The target is the C1q domain of mouse complement C1q subcomponent subunit B.

Target sequence: GATQKVAFSALRTINSPLRPNQVIRFEKVITNANENYEPRNGKFTCKVPGLYYFTYHASSRGNLCVNLVRGRDRDSMQKVVTFCDYAQNTFQVTTGGVVLKLEQEEVVHLQATDKNSLLGIEGANSIFTGFLLFPDMDA

Starting minibinder: MSKKDRKELYELLDHLVFDYQQLAEDDNIDVDKLNSPETIEEFLDEVEKALDEYEDKAKREGNEKDIEAIRYMKRLARRIRRLLNS

This is the structural model for those sequences.
């Protein structure tokens, strides 16, 4: 049978200020198979239950901590992984990744913290990527 | 307004709505209904007034991150208004 092709990669190309706990929007789509990722709000919504891989690469000139969060709505979002890099006056790329078992309608997004010196410019991209590894057999 | 200016206007409007929704904690703003000069201007008037109030609050609280974000949103609103009037 047909294999569901769920995959996205999106860049952030806007250097707008981020507030703590804000969803980090990656608005420039490179790939968005099955369109489970919404670039207007930066959120991935699971439609095919299964195991997913998520990763991000975030360019920064300063202190940066990024949360990857999951949940069904704003009040139920849980931090899954937080990756921090504490650097002064140094350009760096901070990365994180995780495999998650997701249920239908679960949402995943990146979330800003009070350490939020994130860049999105040509030559210093920030990117959010996710894809389905294995659908649930009973899904 | 040129095709390029219209595309830029709606991209900036999407961005303003997204940032403002998170500040105001208001998920009910439907950007697709902001599709005419009149509806966009009404929205900008409401947002600019609200941003003044949010900025006053952020200043009282010493919330520098909110101040920076609010001022950026005000710049987005001004840019959108310039495009609308071009």
């Amino acid at each position: 049978g047909a294999t569901q092709k769920v995959a996205f990669s999106a860049l952030r190309t806007i250097n707008s200020p981020l507030r703590p706990n804000q969803v980090i929007r990656f608005e420039k789509v490179i790939t968005n198979a099955n369109e489970n990722y919404e670039p207007r709000n930066g959120k991935f919504t699971c439609k095919v239950p299964g195991l997913y891989y998520f990763t991000y690469h975030a360019s920064s000139r300063g202190n940066l901590c990024v949360n990857l969060v999951r949940g069904r709505d704003r009040d139920s979002m849980q931090k899954v992984v937080t990756f921090c890099d504490y650097a002064q006056n140094t350009f760096q790329v901070t990365t994180g990744g995780v495999v998650l078992k997701l249920e239908q309608e679960e949402v995943v997004h990146l979330q800003a913290t009070d350490k939020n010196s994130l860049l999105g410019i040509e030559g210093a991209n920030s990117i959010f990527t996710g894809f389905l590894l294995f659908p649930d057999m009973d899904a | 307004m040129s095709k390029k200016d219209r595309k830029e206007l709606y991209e900036l409007l999407d961005h303003l709505v997204f940032d403002y929704q998170q500040l105001a904690e208001d998920d009910n703003i439907d950007v697709d209904k902001l599709n005419s000069p009149e509806t966009i201007e009404e929205f900008l008037d409401e947002v600019e007034k609200a941003l003044d109030e949010y900025e006053d609050k952020a200043k009282r609280e010493g919330n520098e991150k909110d101040i920076e974000a609010i001022r950026y949103m005000k710049r987005l609103a001004r840019r959108i208004r310039r495009l609308l009037n071009s």

All structures and binding effects here are computed predictions, not experimental measurements.

## Mutant 1: K65Y

How does K65Y change predicted affinity?

Result: Predicted affinity rises, and K65Y enters the working design. In binder helix 3, Lys65 rests against target Pro20 and hydrogen-bonds to target Asn116. Tyrosine keeps the proline contact but bonds to the backbone of target Asp114. A rigid ring may suit this loop surface better than a flexible chain.

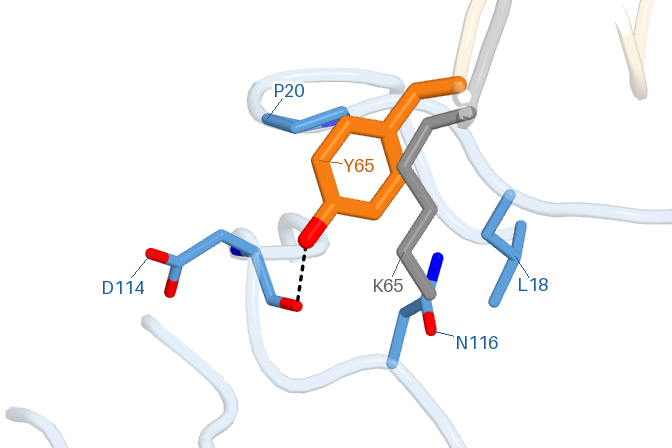
K65Y near target Pro20, Asp114 and Asn116, with the old side chain gray, the new one orange and target residues blue. The close-ups each come from a single predicted structure, whose polar contacts are dashed; some don't hold up in repeat predictions, and the text doesn't count them.

## Mutant 2: F18H

Is it true that F18H would impair recognition of the target?

Result: True, recognition is predicted to suffer, so Phe18 stays in binder helix 1. Histidine keeps phenylalanine's contacts with target Val23, Arg25 and Asn41 and adds a hydrogen bond to the valine's backbone. That bond may not repay the cost of burying a more polar ring.

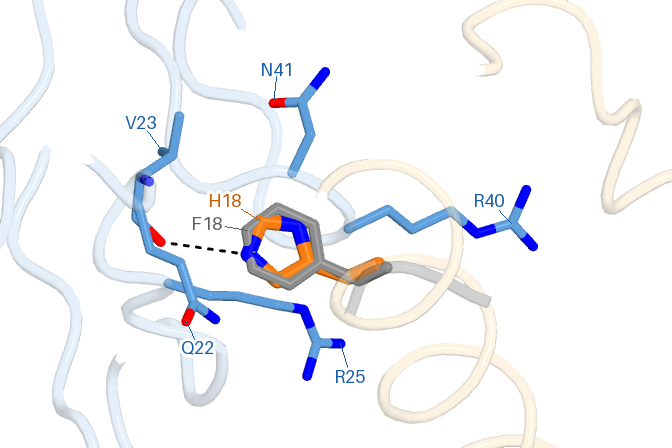
F18H beside target Val23, Arg25 and Asn41.

## Mutant 3: E11K

If the binder carried E11K, would its predicted binding get stronger?

Result: No, modelled binding stays about the same, and Glu11 remains. In binder helix 1, lysine reaches target Ile14, whereas glutamate has no consistent partner. Elsewhere, salt bridges switch partners, so gains and losses may cancel.

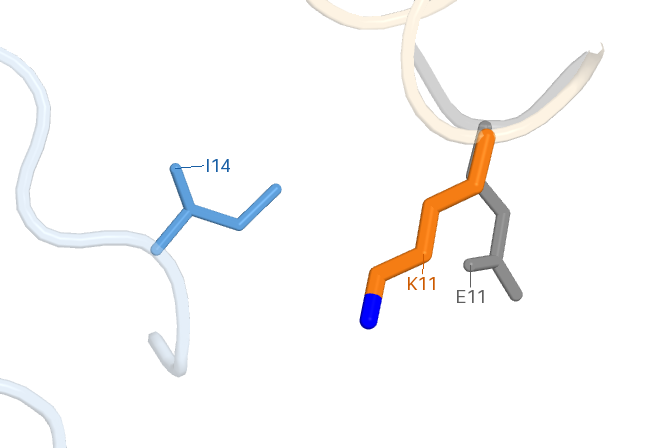
E11K beside target Ile14.

## Mutant 4: V31Q

Is V31Q worth synthesizing for tighter binding?

Result: Probably not; predicted binding looks unchanged, and the binder keeps Val31. From this loop position, both side chains only graze target Arg40, which presumably leaves the added amide little to do.

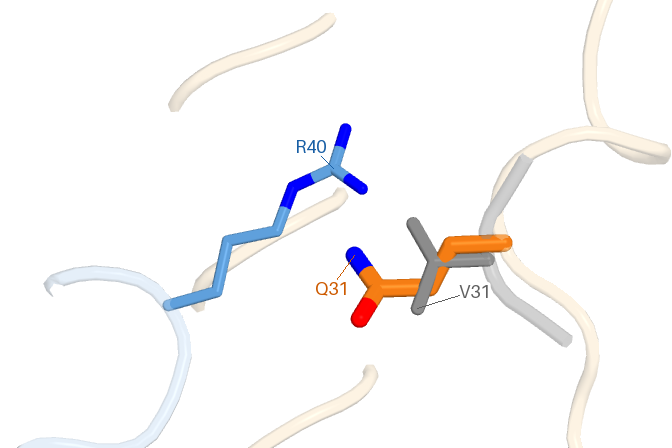
V31Q near target Arg40.

## Mutant 5: Y65D

What does Y65D do to predicted affinity?

Result: Predicted affinity falls, so the binder retains Tyr65. Aspartate still meets target Pro20, but trades the contacts with target Asp114 for a hydrogen bond to target Asn116. This resembles the original lysine's arrangement, suggesting that tyrosine's ring or its backbone bond provides the advantage.

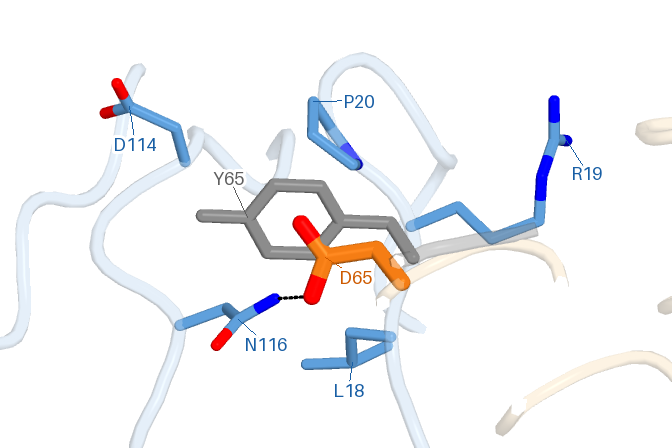
Y65D with target Pro20, Asp114 and Asn116.

## Mutant 6: L23N

L23N would impair recognition: true or false?

Result: False; predicted recognition stays steady, and Leu23 remains in binder helix 1. Leucine lies against target Arg19, while asparagine hydrogen-bonds to it. Losses nearby may offset that gain, including the bond from binder Gln22 to the backbone of target Val23.

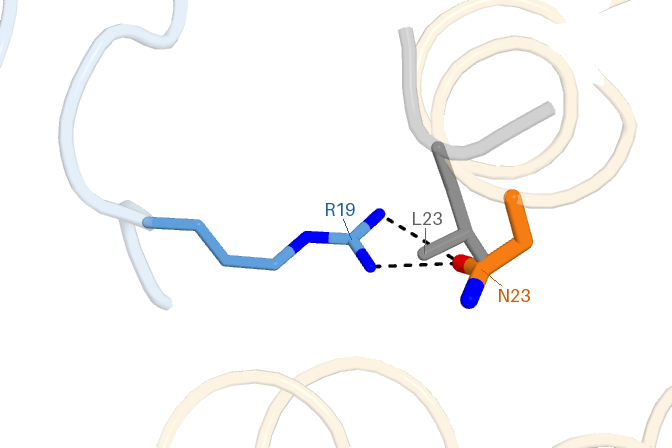
L23N beside target Arg19.

## Mutant 7: Y72H

Would Y72H strengthen modelled binding?

Result: No, binding is predicted to be much the same, so Tyr72 stays in binder helix 3. Both rings sit against target Ser16 and Pro17. Although contacts shift elsewhere, the smaller ring seems sufficient for this patch.

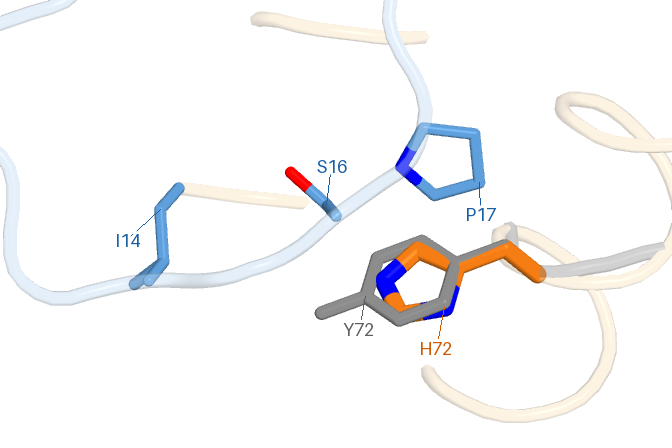
Y72H with target Ser16 and Pro17.

## Mutant 8: D32Y

If the goal is tighter binding, is D32Y worth making?

Result: No, it is predicted to bind worse and is dropped. Asp32, in a binder loop, forms a salt bridge with target Arg40. Tyrosine merely brushes that arginine, and its bulk is probably no replacement for a complementary charge.

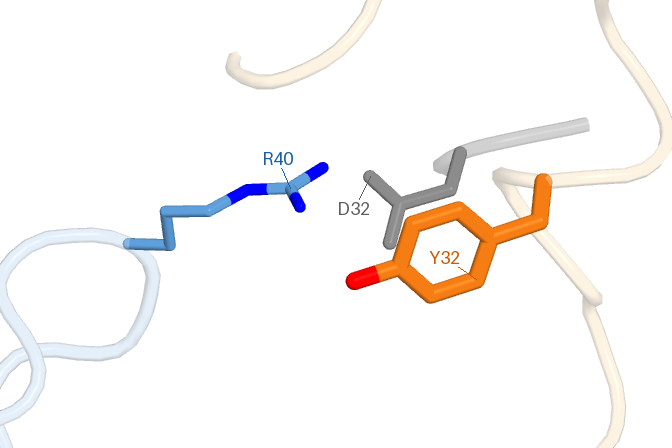
D32Y near target Arg40.

## Mutant 9: D32Q

How does predicted affinity respond to D32Q?

Result: Predicted affinity falls, and the binder keeps Asp32. Glutamine makes no lasting target contact, and binder Asp14 also loses its salt bridge to target Arg40. Both neutral replacements fare worse, which points to a need for negative charge here.

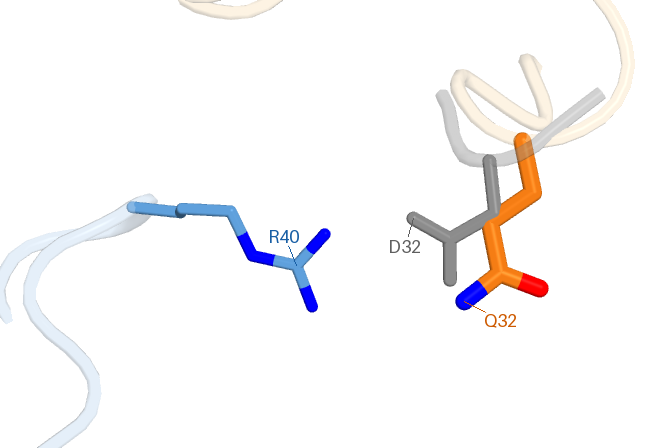
D32Q with target Arg40.

## Mutant 10: Q22Y

Is it true that Q22Y would impair recognition?

Result: True, predicted recognition suffers badly, so Gln22 stays in binder helix 1. Its hydrogen bond to the backbone of target Val23 gives way to tyrosine's bonds with the backbones of target Asn21 and Gln22. Binder Phe18, Asp19 and Leu23 lose existing contacts, suggesting that the bulky ring unsettles its neighbors despite new contacts forming.

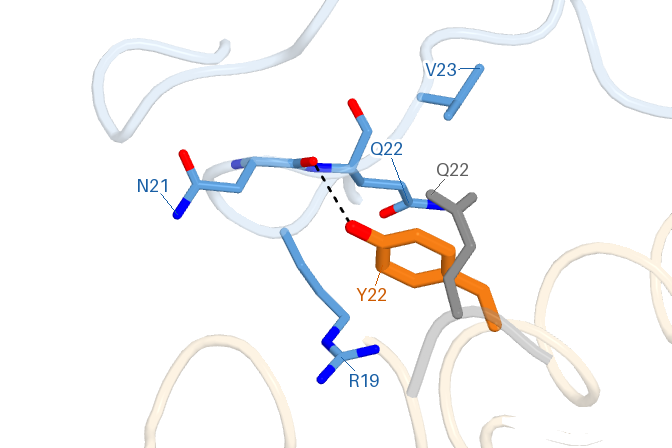
Q22Y among target Arg19, Asn21, Gln22 and Val23.

## Mutant 11: D14S

With D14S, would predicted binding get stronger?

Result: No, it is expected to weaken, and Asp14 remains in binder helix 1. Serine gives up the salt bridge to target Arg40 and only skims target Arg25 and Arg40. Binder Tyr10 gains a hydrogen bond to the latter, apparently too little compensation.

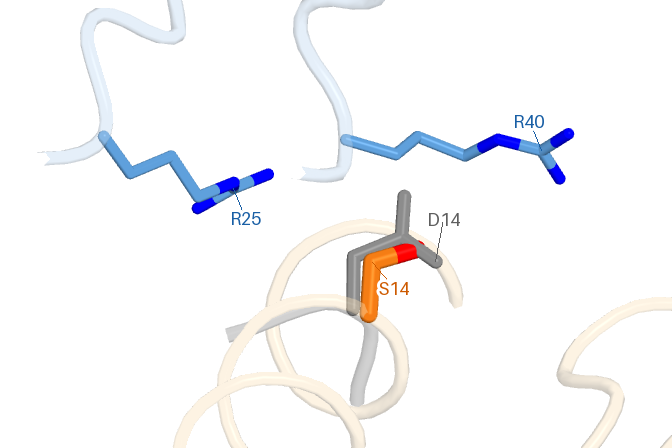
D14S near target Arg25 and Arg40.

## Mutant 12: E25V

Does E25V merit synthesis as a route to tighter binding?

Result: Probably not; computed binding looks unchanged, so the binder keeps Glu25. This loop residue makes a backbone hydrogen bond with target Arg74, which valine scarcely reaches. New contacts elsewhere, such as binder Val31 against target Arg40, may balance the loss.

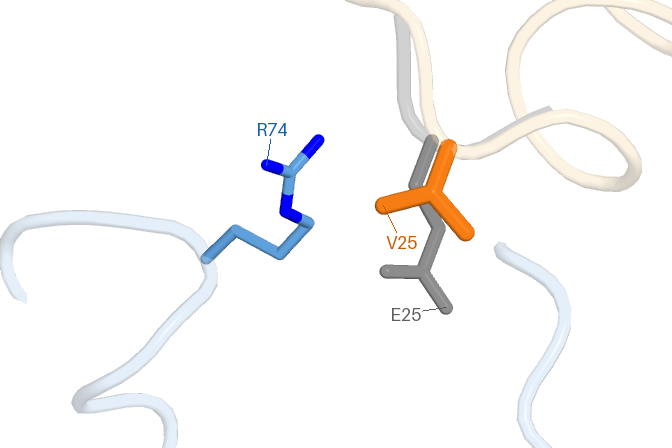
E25V near target Arg74.

## Mutant 13: H15Y

What happens to predicted affinity with H15Y?

Result: Predicted affinity rises, and H15Y joins K65Y in the working design. In binder helix 1, His15 touches target Ile14 and hydrogen-bonds to target Ser16. Tyrosine keeps the isoleucine contact but leaves the serine for target Arg25, which also gains a salt bridge from binder Asp14. Aromatic rings often sit favorably against arginine, a plausible source of the gain.

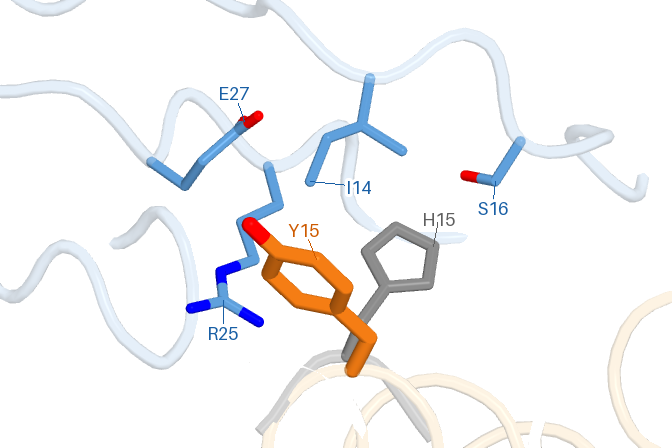
H15Y among target Ile14, Ser16, Arg25 and Glu27.

## Mutant 14: D14V

D14V would impair recognition: is that so?

Result: No, predicted recognition holds steady, and the substitution is set aside. Valine exchanges aspartate's salt bridge with target Arg25 for contact with target Arg40. Binder Asp19 takes over that bridge, and binder Tyr10 hydrogen-bonds to target Arg40, perhaps evening things out.

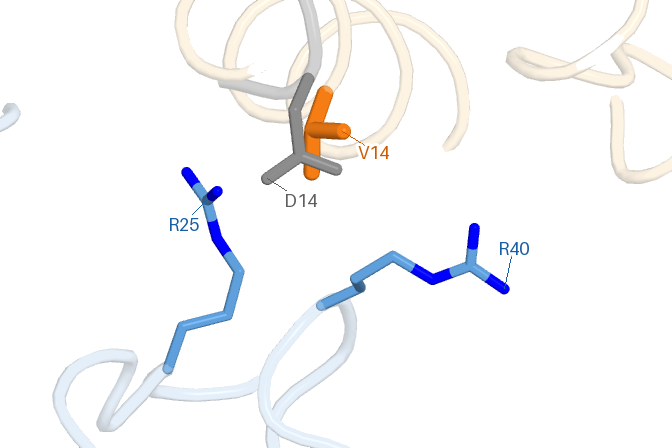
D14V beside target Arg25 and Arg40.

## Mutant 15: D66W

Would a binder carrying D66W be predicted to bind more strongly?

Result: No, modelled binding weakens sharply, so Asp66 stays in binder helix 3. Aspartate forms a salt bridge with target Arg19, which tryptophan cannot do. The mutant cannot be placed reliably on the target, so there are no new contacts to interpret.

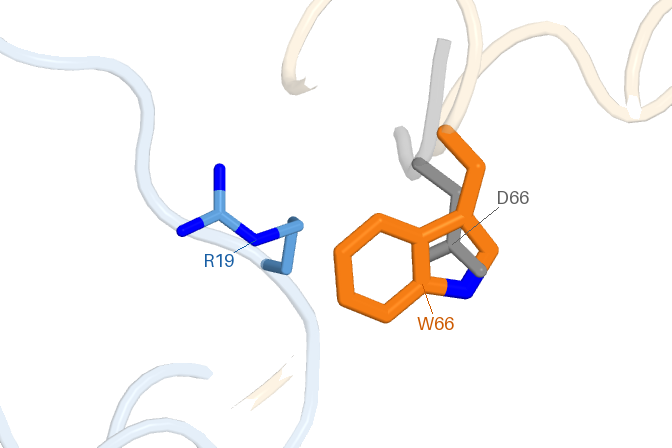
D66W with target Arg19.

## Mutant 16: D66Y

Is D66Y worth making for tighter binding?

Result: No, it is predicted to bind far worse and is discarded. Tyrosine leans on target Arg19, but the salt bridge is gone, and binder Leu23 loses touch with that arginine. Lost charge could explain both substitutions here, though added bulk could too.

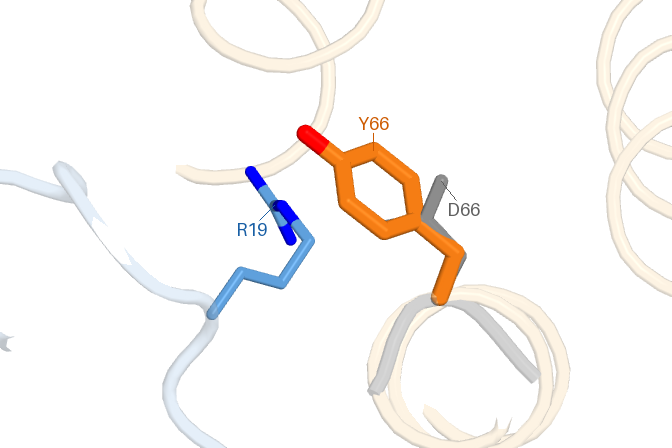
D66Y beside target Arg19.

## Mutant 17: D14S

With binder Tyr15 now present, how does D14S change predicted affinity?

Result: Predicted affinity rises, and D14S enters the working design. Serine surrenders the salt bridge to target Arg25 and settles against target Arg40. Binder Tyr10 both hydrogen-bonds to and lies against the latter, while binder Tyr15 reaches target Glu27.

The same substitution fares worse in mutant 11, and only H15Y separates the two backgrounds. With binder Tyr15 present, the aspartate no longer bridges to target Arg40, so removing it may cost less.

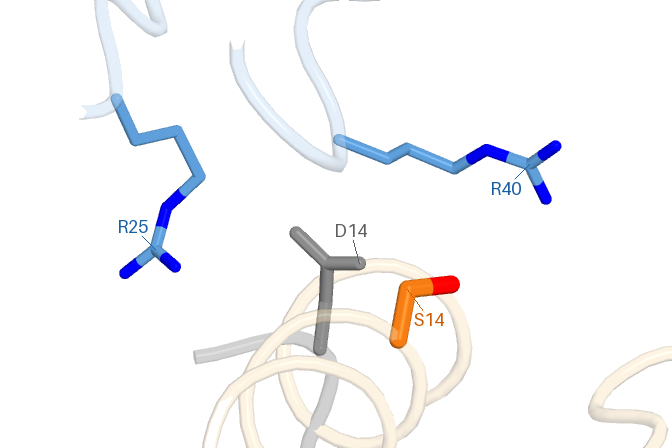
D14S with target Arg25 and Arg40.

## What this target wants

The best design carries D14S/H15Y/K65Y and is predicted to bind far better than the starting one.

Final sequence: MSKKDRKELYELLSYLVFDYQQLAEDDNIDVDKLNSPETIEEFLDEVEKALDEYEDKAKREGNEYDIEAIRYMKRLARRIRRLLNS

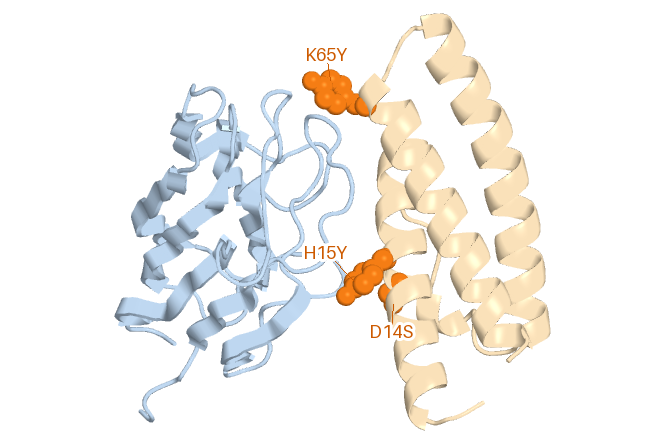
The final complex, with the target pale blue, the binder pale orange and the side chains changed by D14S/H15Y/K65Y as orange spheres.

The predictions favor acidic side chains facing the target's loop arginines, especially binder Asp66 opposite target Arg19 and binder Asp32 opposite target Arg40. Binder Asp19 and Asp27 also form salt bridges, to target Arg25 and Arg74 respectively, though neither is tested by substitution.

They also favor aromatic rings at particular sites: binder Tyr65 against target Pro20 and Asp114, binder Tyr15 across target Ile14, Arg25 and Glu27, and binder Phe18, which ends up against target Arg40 and Asn41. Binder Gln22 supplies an amide for the backbone of target Val23. Small, polar serine is preferred at binder position 14, but only once its neighbor is Tyr15.

Binder positions 11, 23, 25, 31 and 72 tolerate the substitutions tried without predicted benefit. The changes the predictions warn against are neutralizing binder Asp32, putting large rings at binder positions 22 or 66, and replacing binder Phe18 with histidine or Tyr65 with aspartate, even when the swap offers a new hydrogen bond.